# Designing a minibinder for a Nocardioides panacis protein

A single tryptophan sits in a helix at this binding site, with leucines nearby and a strand running through the same surface. The site belongs to the N,N-dimethylformamidase beta subunit-like C-terminal domain-containing protein of Nocardioides panacis. Every structure and binding outcome here comes from computation, with no experimental measurement behind it.

The target, possibly one domain of the full protein: MDYECFPVDAPFRVASPGWWGFAGTGTRRGEELHHLVGVEADRVYPVRGTPRPLQVLAHAPYSCRGVPTSAQAVYYTTPSGAAVLDVGTLRWTCALADRCPVPLTRRTLRFVNRVTATVLRDFALGPAAPRHPARDNVRQFDLPTTNLVPAS

The starting 67-residue minibinder: DFIEELIKDDPDLEVKTEKIGNKIRIIVYNKKTKHKVYVDLYKSPDKKKNDPGFYKLIITNEPEEEQ

Modelled complex:
């Protein structure tokens, strides 16, 4: 993923509720966690260098300076057995620290903490790719290959 | 460290933090399995905001990746 826009304030919208890292959160497709996407947002650019298989975990449409675009959280695996979680938002980090400058709900804070803990504990058990292969779904979102929001 | 707080009840996990240029790498090490998990924090260039040090977060599982 690469940078798409600043400033952003958008809901994190769950796209893959059955993903193993969401276990125990009770989430469902389309659940919105308000304010969790920002203050910058990255996007998936589906070009030949983009890691595959790539699983979009969250897909959050928003408008940045009048331009409709989206933000993603993703999980991908490599042939070497590595796995990567890229949350695509700065506010995941401040949510973990409980120091975000926006009003995150208690549900959102618990969601972020639980997902992060689940992933850390599992990744610490061994190579994750064979145990949790990413399920490539990026094509379902019809994402542009170029940045939609020109630098100002 | 918020990572330590998340895993504080797991006696097999240790946490160590390194700075690598502009990246902060938090290493979660499992003493039993000998596996490392990297939590990498990349500071966003702040164009003009409250002064945060807000960081983009990436979690990587690897058995010795180049990274």
């Amino acid at each position: 993923m690469d940078y798409e826009c600043f400033p952003v304030d958008a809901p994190f919208r769950v796209a893959s509720p059955g993903w193993w890292g969401f276990a125990g959160t009770g989430t469902r497709r389309g659940e919105e966690l308000h304010h969790l996407v920002g203050v910058e947002a990255d996007r998936v650019y589906p070009v030949r260098g983009t890691p595959r298989p790539l699983q979009v975990l969250a897909h959050a449409p928003y408008s940045c300076r009048g331009v409709p675009t989206s933000a993603q959280a993703v999980y991908y695996t490599t042939p070497s057995g590595a796995a990567v979680l890229d949350v695509g938002t700065l506010r995941w980090t401040c949510a973990l620290a409980d120091r975000c400058p926006v009003p995150l709900t208690r549900r959102t804070l618990r969601f972020v903490n639980r997902v992060t803990a689940t992933v850390l504990r599992d990744f610490a058990l061994g190579p994750a790719a064979p145990r949790h292969p990413a399920r490539d779904n990026v094509r379902q979102f019809d994402l542009p290959t170029t940045n939609l929001v020109p630098a100002s | 460290d918020f990572i330590e707080e998340l895993i504080k009840d797991d006696p097999d996990l240790e946490v160590k933090t390194e700075k690598i240029g502009n990246k902060i790498r938090i290493i979660v090490y499992n003493k039993k399995t000998k596996h490392k998990v990297y939590v990498d924090l990349y500071k966003s260039p702040d164009k003009k905001k409250n002064d945060p040090g807000f960081y983009k977060l990436i979690i990587t599982n690897e058995p010795e990746e180049e990274q």

Each candidate mutates the binder and is compared with the running best, initially this starting design. Only improvements carry forward.

## The loop and the pairing strand

Is the D46→Y variant worth pursuing? Not for binding, which is predicted to be unchanged. The loop aspartate has no steady partner, while tyrosine rests against target F6 and E40. Extra contact does not guarantee a gain.

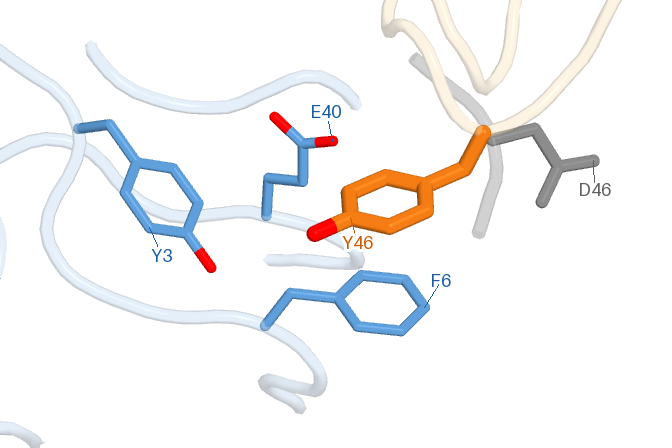
D46→Y beside target Y3, F6 and E40, with the old side chain gray, the new one orange and target residues blue. In every panel, a dashed line is a polar contact in that particular model; the description keeps to bonds found in a majority of the models.

Would swapping in I58→V be an upgrade? No, more of a wash in the model. Both side chains lie against target D86 from the binder's fourth strand, so isoleucine's extra carbon seems dispensable.

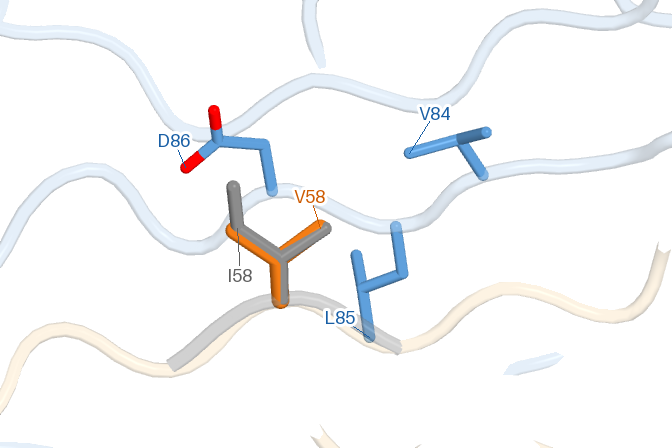
I58→V with target V84, L85 and D86.

Should N30→D, F54→Y, K56→R and I59→E together keep, gain or lose binding? They are predicted to lose it. Arginine adds a salt bridge to target D86, but aspartate drops a hydrogen bond to the backbone of target A124. Glutamate keeps the strand pairing with target L85 while losing L120 and F123. A charge in that greasy patch is a plausible culprit, though it is not tested alone.

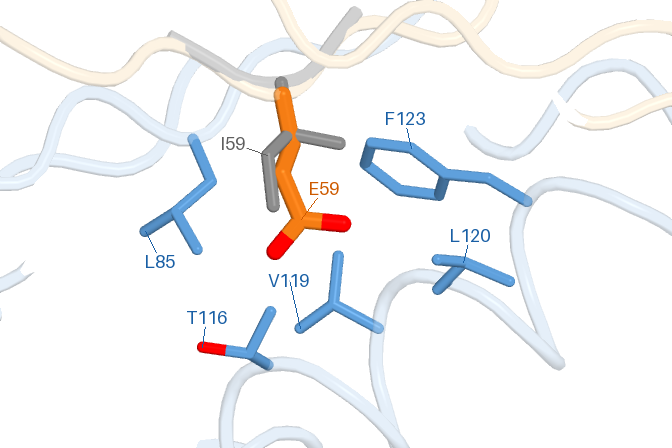
I59→E with target L85, T116, V119, L120 and F123.

## Around the tryptophan and the hydrophobic helix

Do I3→V, V37→T, K47→R and L57→T improve or worsen binding? They worsen it, by prediction. The threonines gain hydrogen bonds, and arginine forms a salt bridge with target E40. However, position 57 leaves the target's tryptophan, W92, and the shorter valine scarcely reaches target L120. The polar gains apparently cannot repay the lost packing.

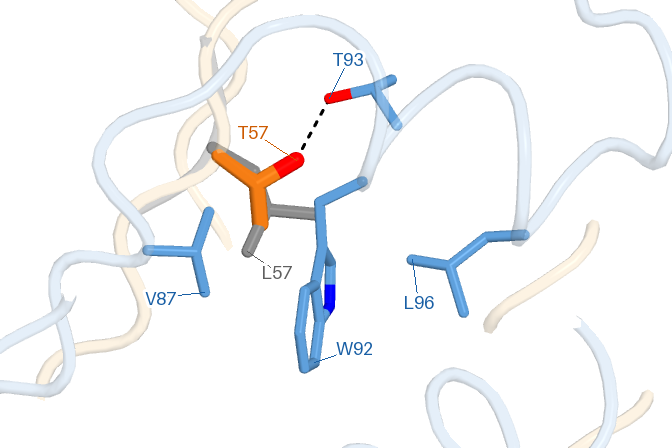
L57→T with target V87, W92, T93 and L96.

Is F54→Y something I'd regret ordering? Not really, as modelled binding holds level. The loop phenylalanine only brushes target L90, and tyrosine settles against target V39 to no clear benefit.

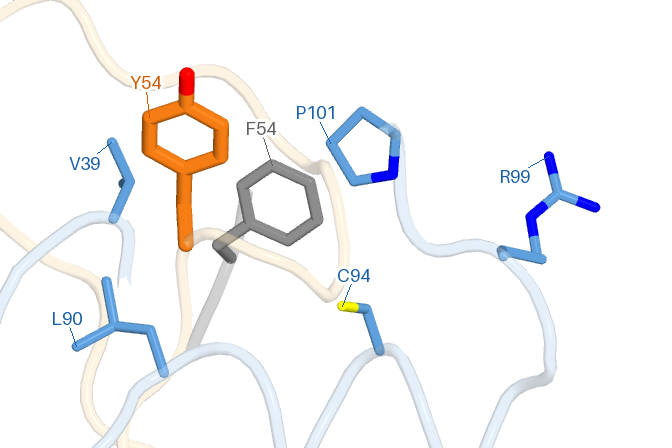
F54→Y with target V39, L90, C94, R99 and P101.

Is V37→G worth pursuing? Not for binding, which is expected to stay about the same. Glycine gives up most of this third-strand position's packing on target F123 and A124. Binder V28 and V39 now meet target L120, which may compensate.

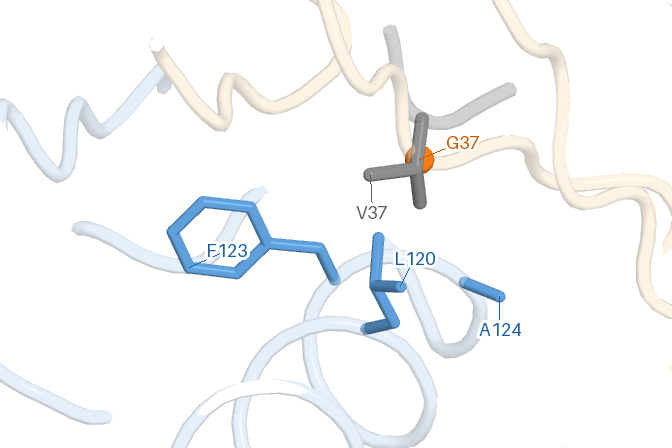
V37→G with target L120, F123 and A124.

## The binder's first helix

Suppose someone swapped in L6→K and Y55→F: an upgrade? No, a predicted downgrade. Leucine packs against target N113 and T116, whereas lysine hydrogen-bonds to N113 and loses T116. Position 55 keeps its backbone bond to target T93, so suspicion leans toward the lysine, without proof.

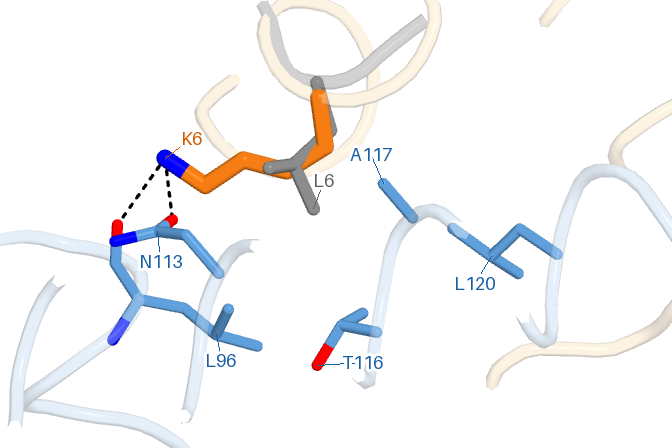
L6→K with target L96, N113, T116, A117 and L120.

Is F2→E expected to keep, gain or lose binding? It is expected to lose a great deal. Phenylalanine covers target T93, L96 and A97, and glutamate reaches only the last two. This largely nonpolar surface probably offers a carboxylate little in return for shedding water.

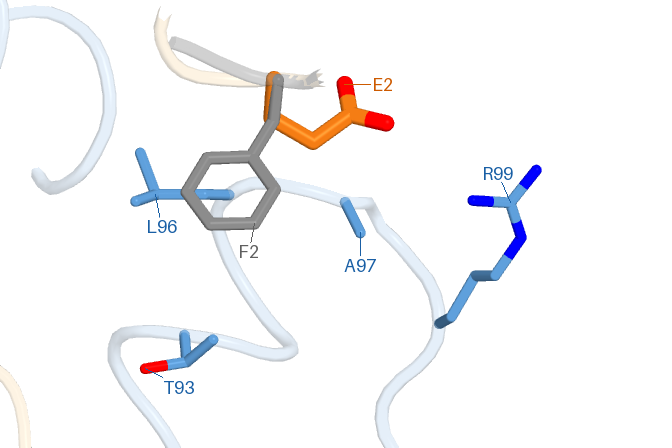
F2→E with target T93, L96, A97 and R99.

Can you tell me whether F2→Y and E62→D improve or worsen binding? They worsen it, the model says. Tyrosine keeps the ring but also loses target T93, suggesting that aromatic character alone is not enough. The loop aspartate gives up a faint touch on target A82 and may share the blame.

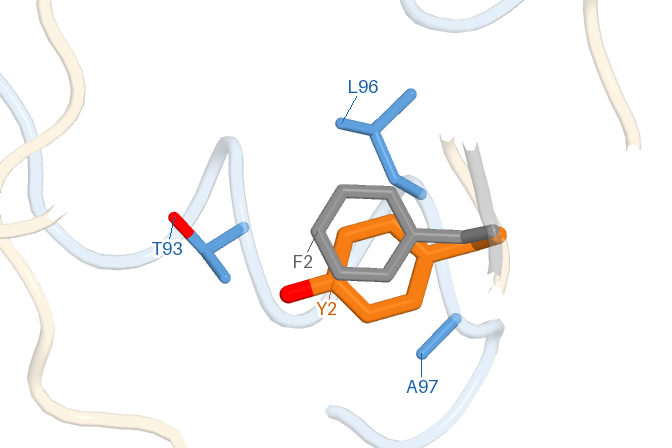
F2→Y with target T93, L96 and A97.

Would I regret ordering F2→Q, L13→I, F54→T and E65→A? Probably, as predicted binding gets far worse. Glutamine misses target T93 too, and binder I3 and L57 lose target L120 and W92, respectively. The other mutated positions have little contact before or after. Glutamine is uncharged, so the pattern at position 2 hints at a need for nonpolar shape.

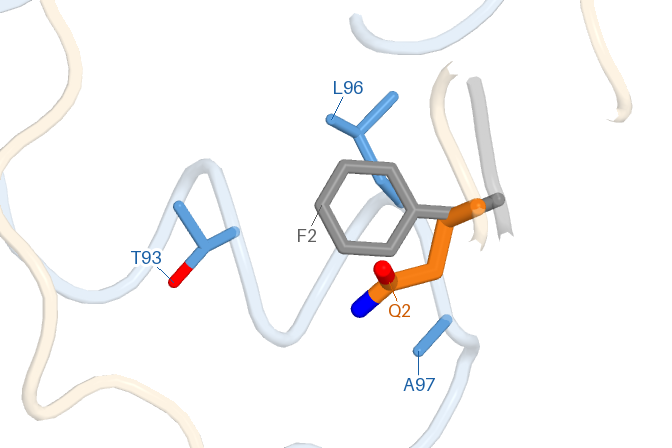
F2→Q with target T93, L96 and A97.

Is a candidate with L6→F, L13→I, N30→D and K49→R worth pursuing? No, it is predicted to bind far worse. The new ring reaches target A117 and L120 but leaves N113, while binder I3 and I7 both lose L120, perhaps crowded out. Aspartate again drops the bond to target A124, and arginine's new packing on target Y3 and F6 does not rescue the combination.

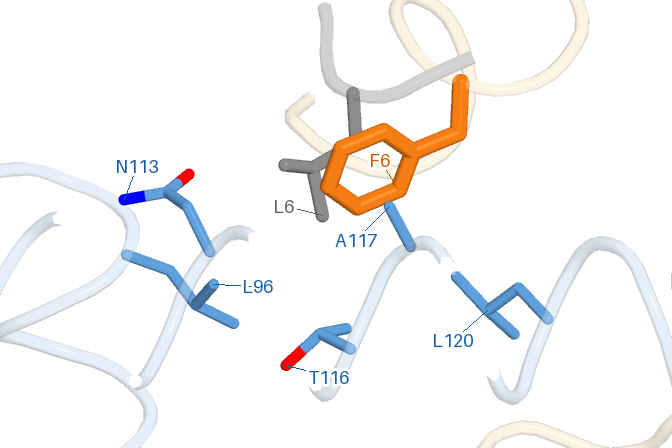
L6→F with target L96, N113, T116, A117 and L120.

## Along the fourth strand

Would I59→F be an upgrade? No, a computed downgrade. The backbone still pairs with target L85, but the ring trades V119 and F123 for T116. Since glutamate also loses F123, this pocket seems to want isoleucine's branched shape as well as its greasiness.

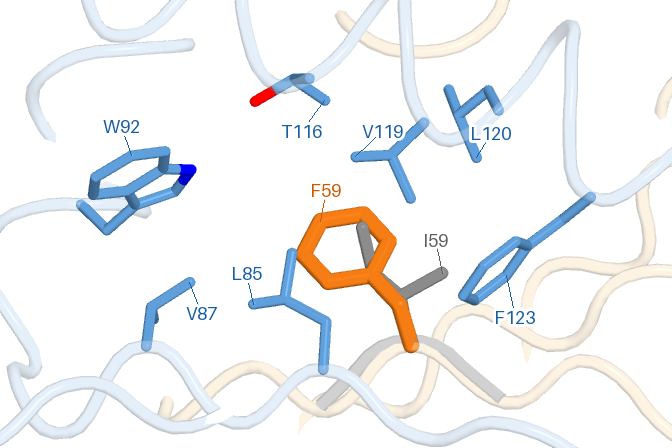
I59→F with target L85, V87, W92, T116, V119, L120 and F123.

Should V39→L with Y55→W keep, gain or lose binding? A loss is predicted. Leucine packs more fully on target L120, and position 55 keeps its backbone bond to target T93. Yet binder L57 loses target W92, and binder I59 loses target V119 and L120. Added bulk at either position may unseat the strand.

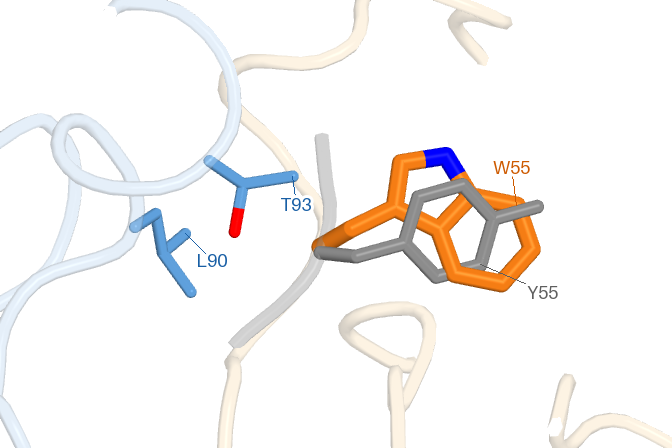
Y55→W with target L90 and T93.

Do D46→Y and N61→D improve or worsen binding? They improve it in the model, and this candidate becomes the running best. Tyrosine packs on target E40. Aspartate retains the strand pairing with target A83 and the bond to A128, exchanging bonds to the F123 and G126 backbones for another to A83. Binder T60 also bonds to A83. D46→Y alone is neutral, which points to the aspartate or the combination, perhaps through better anchoring of the strand's end.

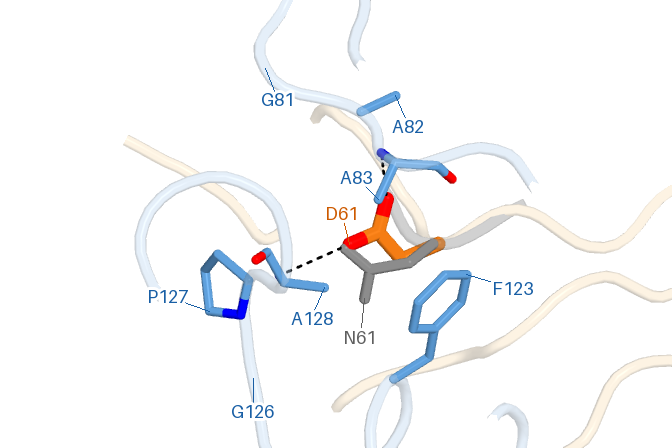
N61→D with target G81, A82, A83, F123, G126, P127 and A128.

Are K56→M and D61→T mutations I'd regret ordering? Probably, since predicted binding falls. Methionine packs along target G88, T89 and L90 but cannot keep lysine's salt bridge to target D42. Threonine loses the bond to target A128. Either loss could matter.

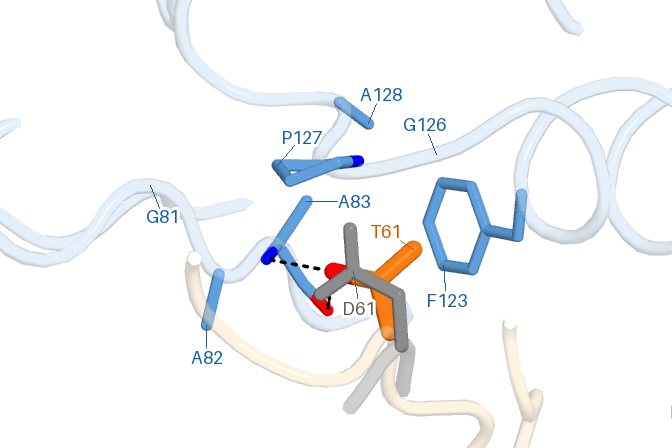
D61→T with target G81, A82, A83, F123, G126, P127 and A128.

Is Y55→Q worth pursuing? Yes, it is predicted to bind better and becomes the running best. Its backbone bond to target T93 is unchanged, but binder P52 gains a backbone bond with target C94. Phenylalanine and tryptophan here both appear in weaker candidates, so shedding the ring may let the adjoining loop settle.

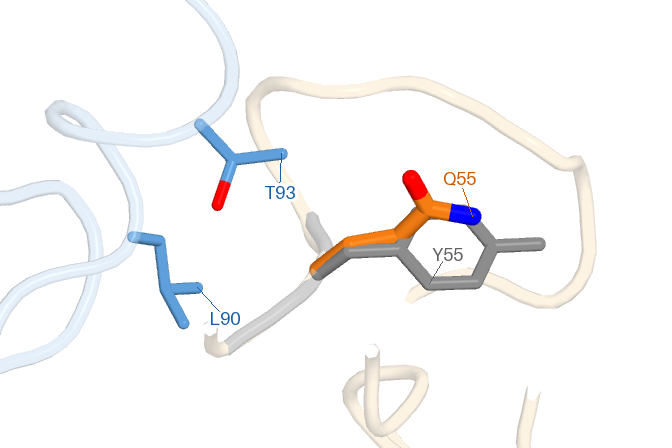
Y55→Q with target L90 and T93.

## The flanking loops and third strand

Suppose we swap in G53→A, F54→Y, E62→G and P63→E: an upgrade? Yes, a predicted upgrade, and all four join the running best. Where glycine only grazes the target, alanine packs on its C94 and P101. Position 54 stays on target V39. Position 62 releases target A82, while the new glutamate meets target G81, A82 and P127. F54→Y is neutral in the starting design, but credit here cannot be divided.

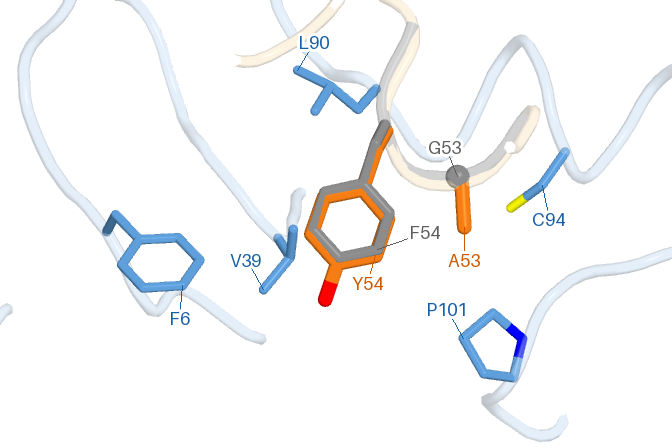
G53→A and F54→Y with target F6, V39, L90, C94 and P101.

Is H35→Q expected to keep, gain or lose binding? It is expected to keep it, so the running best stands. Glutamine holds target A124 and G126 but lets go of P127, a contact that appears expendable.

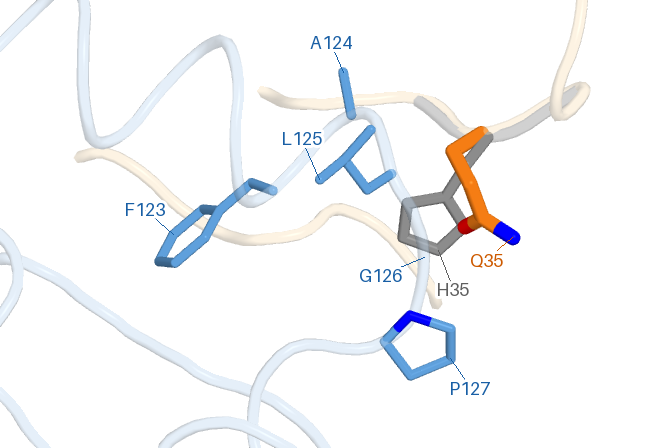
H35→Q with target F123, A124, L125, G126 and P127.

## What this target wants

The overall best carries D46→Y, G53→A, F54→Y, Y55→Q, N61→D, E62→G and P63→E. It has a confidently modelled interface and is predicted to bind far better than the starting design.

Its sequence: DFIEELIKDDPDLEVKTEKIGNKIRIIVYNKKTKHKVYVDLYKSPYKKKNDPAYQKLIITDGEEEEQ

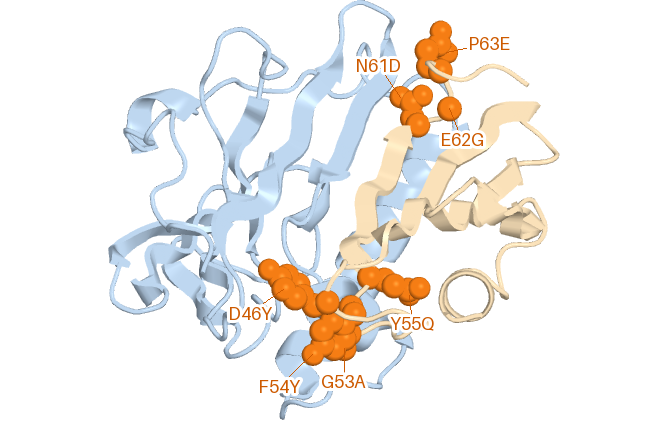
The final complex, with the target pale blue, the binder pale orange and side chains that differ from the start as orange spheres.

The predictions favor closely fitted hydrophobic side chains. On the binder's helix, that means F2 over target T93, L96 and A97, L6 against target N113 and T116, and I3 and I7 on target L120. On its fourth strand, it means L57 on target W92 and I59 among target L85, V119, L120 and F123.

Around that core, they favor backbone pairing with target A83, L85 and C94, aspartate at binder position 61 and glutamine at 55. With less certainty, they support alanine at 53, glutamate at 63, and keeping lysine at 56 for target D42 and asparagine at 30 for target A124. Binder positions 35, 37, 46, 54 and 58 tolerate the single mutations tried.

The predictions argue against polar side chains at binder position 2, charge or extra bulk at 6 and 59, and giving up core packing for a new hydrogen bond or salt bridge.